Designing a nanobody against an AraC family regulator

The target is an AraC family transcriptional regulator from a Bacteroidales bacterium, possibly just one domain of the full protein. The site is a patch of helices and loops where leucines and a tyrosine lie among charged side chains. The binder is a 113-residue nanobody. Every structure and binding effect described here is computed, not measured.

Target sequence: MTKLYSKVLGLMEEKRPWLDGDFCVGQLAKRLFCSRSVLSKTINICSGHNFRWLVNYYRIIYAAALMKKDPYMKIEEVAKLSGFNTLPTFNSAFKLMMKERPSEYMARVREATLPRRLPSMSRGLRP

Starting nanobody: EVQLVESGGGVVQPGGSLRLSCVASRIISNSDYIAWYRQTPGNQRDWLATIRDNGIKNYADSVKGRFTVSRDNAKNTVYLQMNSLRPEDTALYYCRDGLDLYWGQGTLVTVSS

The two are predicted to dock like this:
């Protein structure tokens, strides 16, 4: 059971299948050569959460990292790049994991990344 | 640094198709993904589609089902296949390597009757 869960985490971190919006427990079970039932039980016992929660954990961490790299990216783009199919699902998962809305998080990152004083002639704008 | 060159734009009728190409002029960096964007005058660039090294693809809702992104690693090229084109698809189209700092010149697509 712990050996199987280590393989789950390794695959999640190395191959990042959760970036695919269609990623499901059946696909993971096929890759790991185990039944869906054994896989779901293993994830529940080892992580204390279901498969969907685990997938959303990885997706939200990735989304937050995107926002730190480009805090002017559109929220819809962040959600889709992170593997979410719909914005409502992204917003719910983000609030659950980060304890604030995506817009609130991004606004804080923008404020934190502004220069203390902008040089009048050297404003390097990204489009 | 890495320079991506867009091509394949042109004038087409509504309902038509075009395939855009994104070719690296230098070895592509180890970025996470290549993405397509488009821009109309006076507006921000809109993200359209992404393809990753492992083949995972993502699409904006506005183009899903009509646009398909693909790559040919032997040619170091990413493609955007655009089908069922509409006048509102008229724009300057860009490809970008992840969150690269700079943009190319783009390739113009005009959809007009």
């Amino acid at each position: 059971m712990t050996k199987l869960y280590s393989k789950v985490l390794g695959l999640m971190e190395e191959k990042r299948p959760w970036l695919d919006g269609d990623f499901c427990v059946g696909q993971l079970a096929k890759r790991l050569f185990c039944s869906r039932s054994v896989l779901s039980k293993t994830i529940n016992i080892c992580s204390g959460h279901n498969f969907r929660w685990l997938v959303n954990y990885y997706r939200i961490i990735y989304a937050a990292a995107l926002m730190k790299k480009d805090p002017y990216m559109k929220i819809e783009e962040v959600a889709k790049l992170s593997g979410f199919n719909t914005l409502p699902t992204f917003n719910s998962a983000f609030k659950l994991m980060m304890k604030e809305r995506p817009s609130e998080y991004m606004a804080r990152v923008r404020e934190a990344t502004l220069p203390r004083r902008l040089p009048s002639m050297s404003r390097g704008l990204r489009p | 640094e890495v320079q991506l060159v867009e091509s394949g734009g042109g004038v087409v009728q509504p309902g038509g198709s075009l395939r855009l190409s994104c070719v690296a002029s230098r070895i592509i960096s180890n970025s996470d993904y290549i993405a397509w964007y488009r821009q109309t005058p006076g507006n921000q660039r809109d993200w359209l589609a992404t393809i990753r090294d492992n083949g995972i693809k993502n699409y904006a809702d506005s183009v899903k089902g009509r646009f398909t992104v693909s790559r040919d690693n032997a040619k170091n090229t990413v493609y955007l296949q655009m089908n069922s084109l509409r006048p509102e698809d008229t724009a300057l189209y860009y490809c970008r390597d992840g969150l690269d700092l700079y943009w190319g010149q783009g390739t113009l697509v005009t959809v007009s009757s």

Numbering runs sequentially along each chain, with no antibody scheme. All substitutions are in the binder, and each mutant is built on and compared with the incumbent, the best design so far.

At the start, binder Y33 in CDR1 and T50 in CDR2 rest against target L81. Binder D32 forms a salt bridge with target R16, while binder R52 brings a like charge near that same arginine. The framework also takes part: its Y37 and W47 meet target E77, and its D46 and D61 pair with target K74 and K80, respectively.

What is the binding consequence of N58W+L99N? Result: Predicted binding is greatly reduced. In CDR2, N58 hydrogen bonds to the backbone of target K80, whereas tryptophan turns to target L19 and D20. In CDR3, L99 lies against target K69 and M73, but asparagine only grazes K69. The nanobody shifts and its D61 loses the salt bridge to target K80. Either substitution could be responsible.

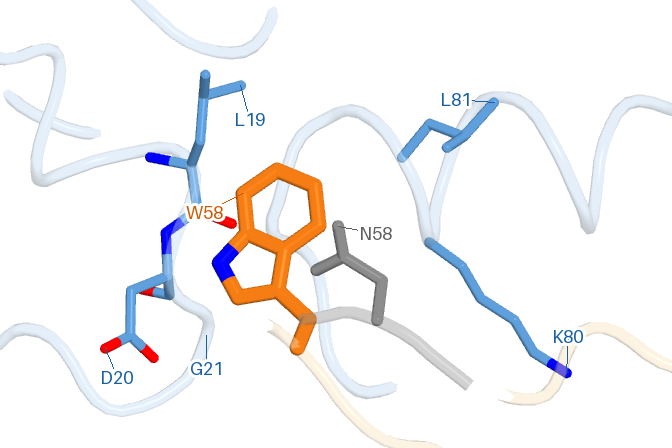
N58W near target L19, D20, K80 and L81, with the old side chain gray, the new one orange and target residues blue. The close-ups each come from a single predicted structure, whose polar contacts are dashed; the description keeps to bonds found in a majority of the models.

After Y33F, how well does the nanobody bind? Result: Much less well, by prediction. This CDR1 tyrosine sits against target L81, while phenylalanine loses that contact and only brushes target Y62. The two differ by just a hydroxyl, which may help position the ring, although no hydrogen bond from it to the target is seen.

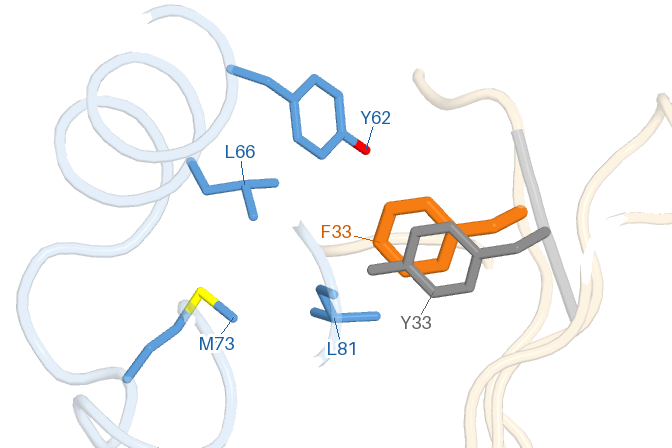
Y33F with target Y62, L66, M73 and L81.

Does Y59M+L101I improve or worsen binding? Result: Neither; it looks neutral in the model, and the incumbent stays. Position 59 in CDR2 only skims target K80 with either side chain, and position 101 in CDR3 makes no lasting contact before or after. Both appear peripheral.

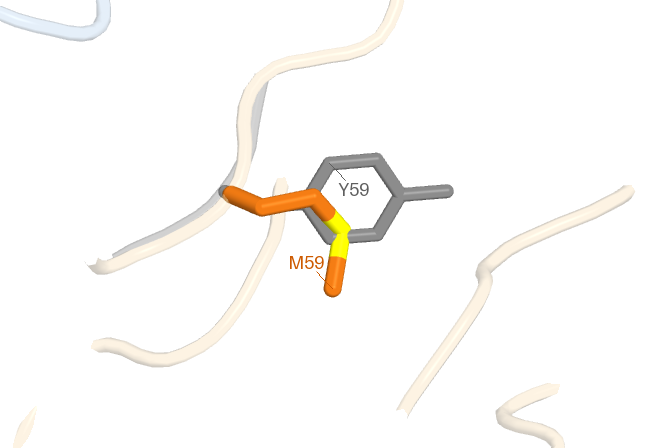
Y59M, with no target residue close enough to draw.

What does R96Q do to the strength of the complex? Result: It is predicted to weaken it severely. R96 in CDR3 only just reaches target D70, yet the glutamine mutant cannot be placed reliably on the target. Losing the attraction between opposite charges may matter, but so faint a contact does not explain so large an effect.

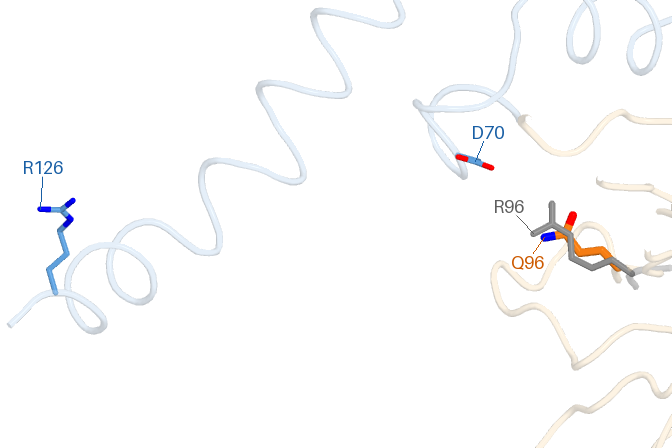
R96Q with target D70 and R126.

Compared with the incumbent, does D32E+T50I+R96W+D100N bind better? Result: No, predicted binding declines sharply, and no dependable binding geometry emerges. The substitutions alter D32, which bonds to target R16 and Y62, and T50, which touches target L81. They also remove the charge of R96 near target D70 and that of D100, which has no stable partner. Their effects cannot be separated.

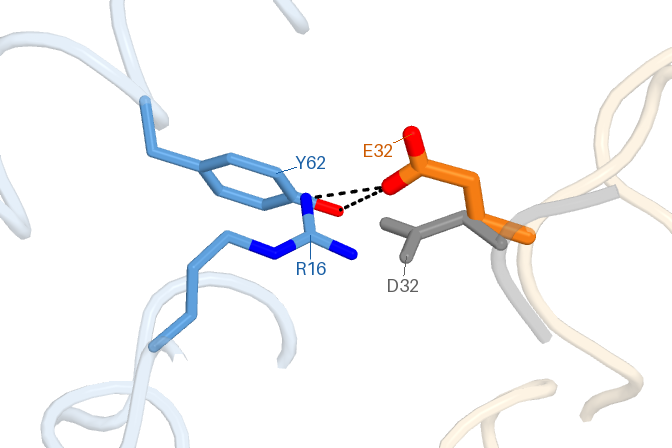
D32E with target R16 and Y62.

What does S29A+N30S+R52N+L101G mean for binding? Result: Computed binding is greatly reduced, and the nanobody's placement becomes uncertain. Of the replaced residues, only R52 in CDR2 engages the target, lying on its L19 and hydrogen bonding to its Y62 and L81 backbone. Asparagine may be too short to do the same, though it is not tested alone.

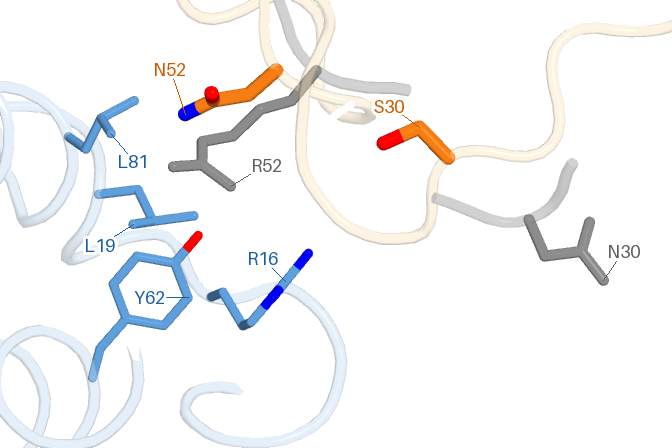
R52N and N30S with target R16, L19, Y62 and L81.

How well does the nanobody bind after R52H+I56T? Result: Better than before, by prediction, and this mutant becomes the incumbent. H52 keeps the contact with target L19 and the hydrogen bond to the target L81 backbone, and packs against target Y62 where arginine made a hydrogen bond. T56, also in CDR2, touches target L19 and D20 as isoleucine did.

Elsewhere, binder D53 gains a salt bridge with target R16, binder D32 settles against target Y62, and binder R45 gains a backbone hydrogen bond to target K74. A mostly neutral histidine plausibly relieves repulsion with target R16 while still filling the site, but the gain belongs to the pair.

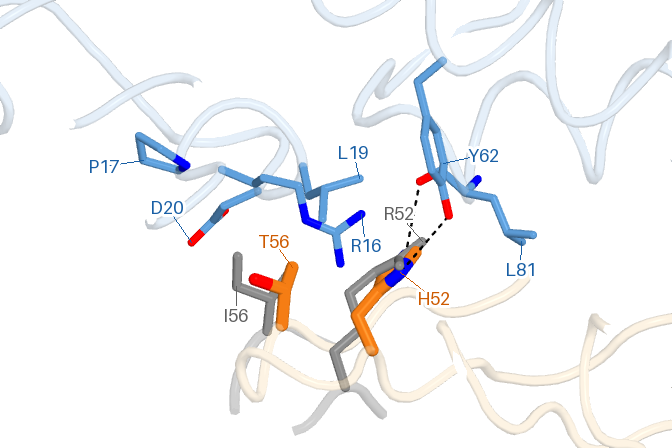
R52H and I56T with target R16, L19, D20, Y62 and L81.

Does D32W+N58Q help or hurt binding? Result: It hurts predicted binding badly. In CDR1, W32 spreads over target Y62, A65, L66 and K69, but gives up the salt bridge to target R16 and the hydrogen bond to Y62. Q58 bonds to the backbone of target K80 and L81. Meanwhile, binder W47 loses touch with target L81, and binder K64 approaches the like-charged target K80. The new contacts apparently cannot repay these costs.

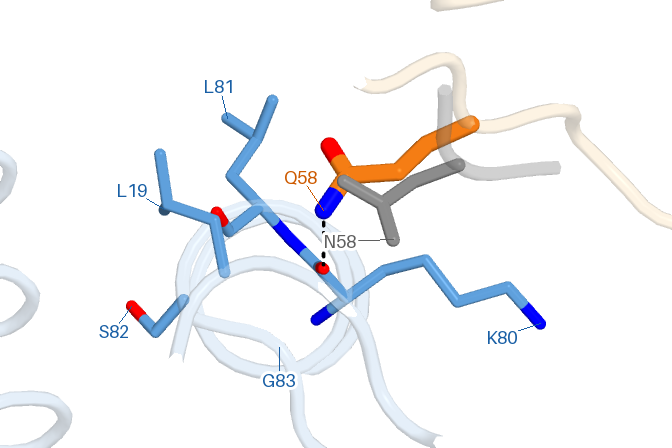
N58Q with target L19, K80, L81, S82 and G83.

How does S29F+S31T+Y33F+H52N affect the strength of the complex? Result: The modelled complex is far weaker, with no trustworthy arrangement. S29 and S31 in CDR1 have no steady partners, but Y33 lies on target L66 and L81, and H52 on target L19 and Y62. Y33F is already costly by itself, and losing the histidine ring may add to the damage.

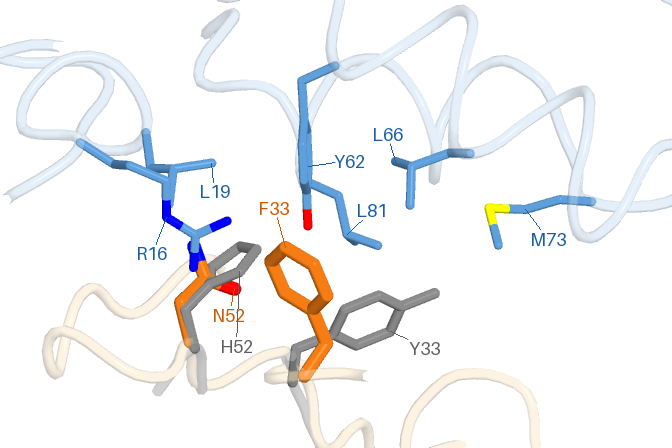
Y33F and H52N laid onto the earlier design's pose, with target R16, L19, Y62, L66 and L81.

What is the consequence of N58A for binding? Result: Predicted binding is enhanced, and this is the new incumbent. Alanine gives up the hydrogen bond to the target K80 backbone but still nestles against that residue. Binder H52 gains packing with target L81, while binder R45 loses its bond to target K74. A small side chain may let CDR2 sit more snugly, which would fit the poor showing of the mutants carrying tryptophan or glutamine here.

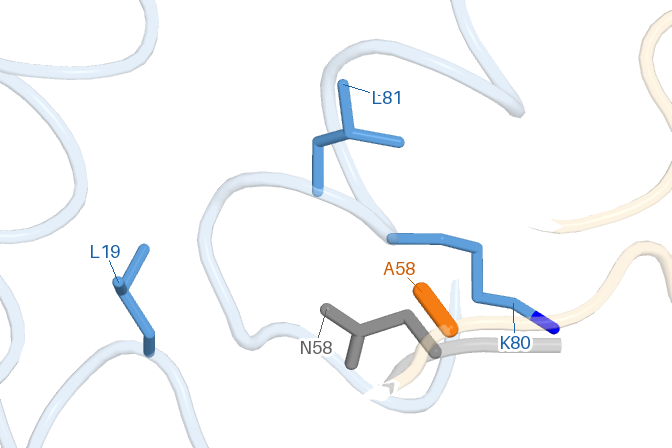
N58A with target L19, K80 and L81.

After Y33I+H52S+D53L+Y59L, how well does the nanobody bind? Result: It is expected to bind far less well, and its position on the target is unresolved. The mutant removes the rings of Y33 and H52, both touching target L81, along with the D53 charge that pairs with target R16. Y59 has only a glancing contact, so the other losses are likelier causes.

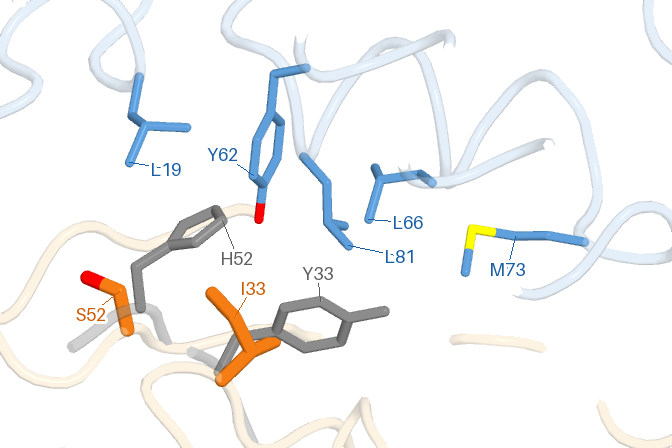
Y33I and H52S laid onto the earlier design's pose, with target L19, Y62, L66, M73 and L81.

Does S29A+D32E+L99P+L101G improve or worsen binding? Result: It improves predicted binding, and all four substitutions join the incumbent. E32 keeps aspartate's interactions with target R16 and Y62, and P99 lies against target K69 as leucine did. Positions 29 and 101 still have no steady partner, so the contacts do not explain the gain. Glutamate's longer reach or a reshaped CDR3 might contribute.

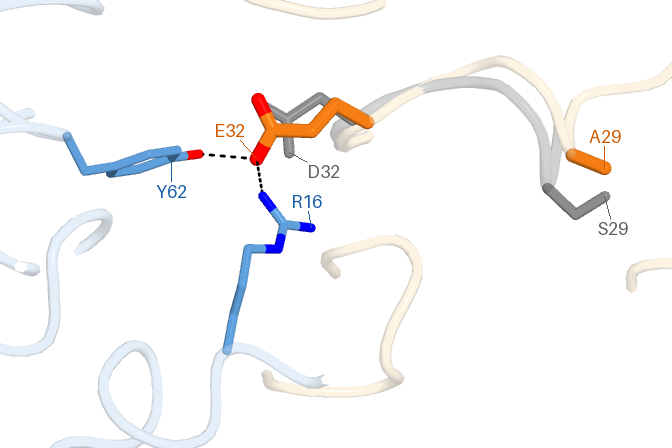
D32E and S29A with target R16 and Y62.

What does T56F do to the strength of the complex? Result: It weakens it, according to the prediction. Phenylalanine keeps the contacts with target L19 and D20 and adds target P17, but binder N54 loses its hydrogen bond to the target R16 backbone. The bulky ring may nudge this part of CDR2 out of place.

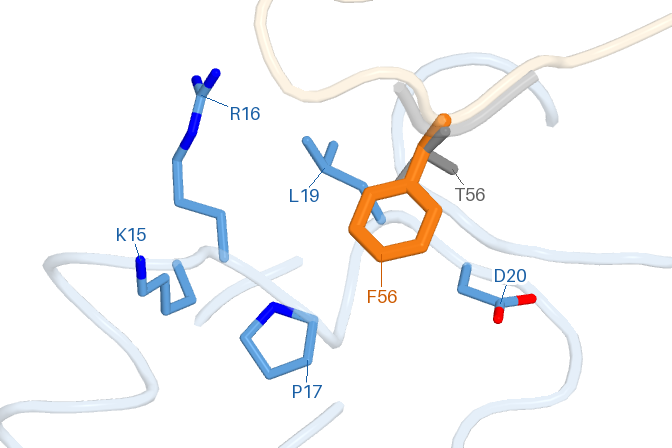
T56F with target K15, R16, P17, L19 and D20.

Does H52T+P99L bind better than the incumbent? Result: No, computed binding declines steeply. T52 hardly reaches target L81 and loses histidine's packing and backbone hydrogen bond, while the restored L99 finds no stable contact. The nanobody shifts: its E32 leaves target R16 and Y62 for K69, and its Y33 meets target D70 and M73. Since earlier incumbents tolerate L99, losing histidine is the likelier cause.

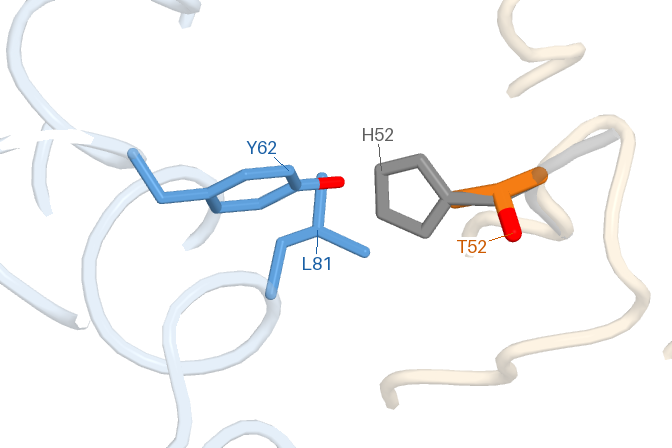
H52T with target Y62 and L81, the old binder laid onto the new pose.

What does D53S mean for binding? Result: Predicted binding is essentially unaltered, and the incumbent stays. In CDR2, serine replaces the salt bridge to target R16 with a hydrogen bond, suggesting that a neutral polar partner is enough here.

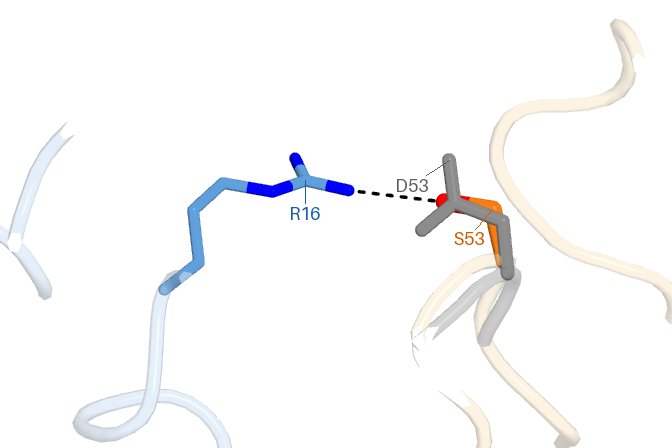
D53S with target R16.

How well does the nanobody bind after Y33L+T56E? Result: Far less well in the prediction, which finds no convincing placement. Leucine removes the ring that rests on target L66 and L81, and glutamate puts a negative charge where T56 touches the acidic target D20. Either could be harmful.

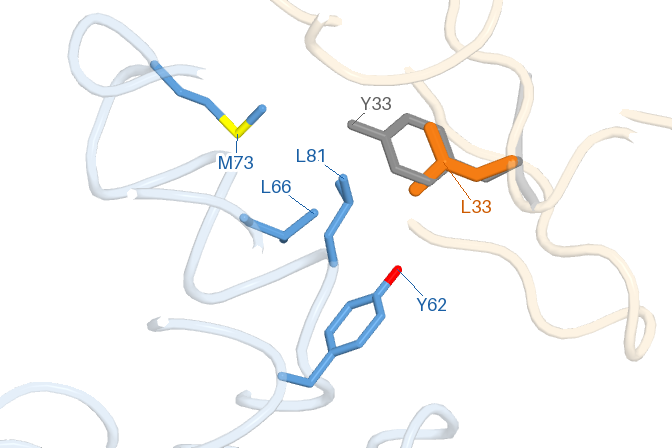
Y33L laid onto the earlier design's pose, with target Y62, L66, M73 and L81.

The best design overall carries S29A+D32E+R52H+I56T+N58A+L99P+L101G. It is predicted to bind far better than the starting nanobody, and its interface is modelled with confidence.

Final sequence: EVQLVESGGGVVQPGGSLRLSCVASRIIANSEYIAWYRQTPGNQRDWLATIHDNGTKAYADSVKGRFTVSRDNAKNTVYLQMNSLRPEDTALYYCRDGPDGYWGQGTLVTVSS

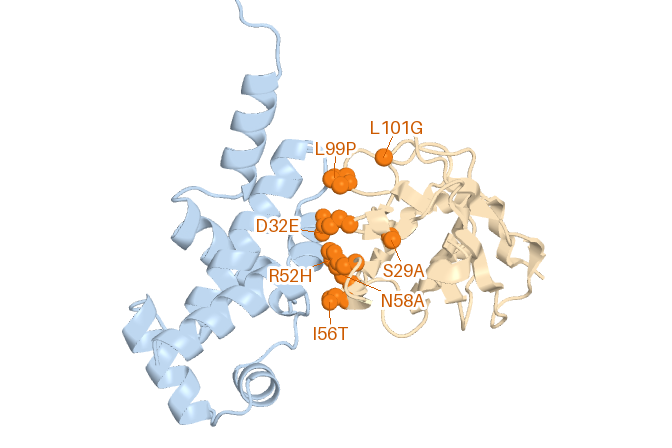
The whole final complex, with the target pale blue, the binder pale orange and side chains that differ from the start as orange spheres.

So what does this target want from a binder? The predictions favor rings against the patch formed by its L19, Y62, L66 and L81: tyrosine at binder position 33, where even phenylalanine falls short, and histidine at 52, though that position is only ever changed alongside others. Nearby, they favor compact side chains, with threonine at 56 and alanine at 58. Facing target R16, they favor an acid at binder position 32 and either aspartate or serine at 53, with binder N54 bonding to the target backbone.

Around this center, the favored design pairs binder D46, D61 and R96 with target K74, K80 and D70, respectively. Binder Y37 and W47 cover target E77, binder T50 meets target L81, and binder P99 rests on target K69. The predictions argue against replacing binder Y33 or R96, shrinking H52, or putting large aromatics at 32, 56 or 58, where added packing comes with the loss of existing polar contacts.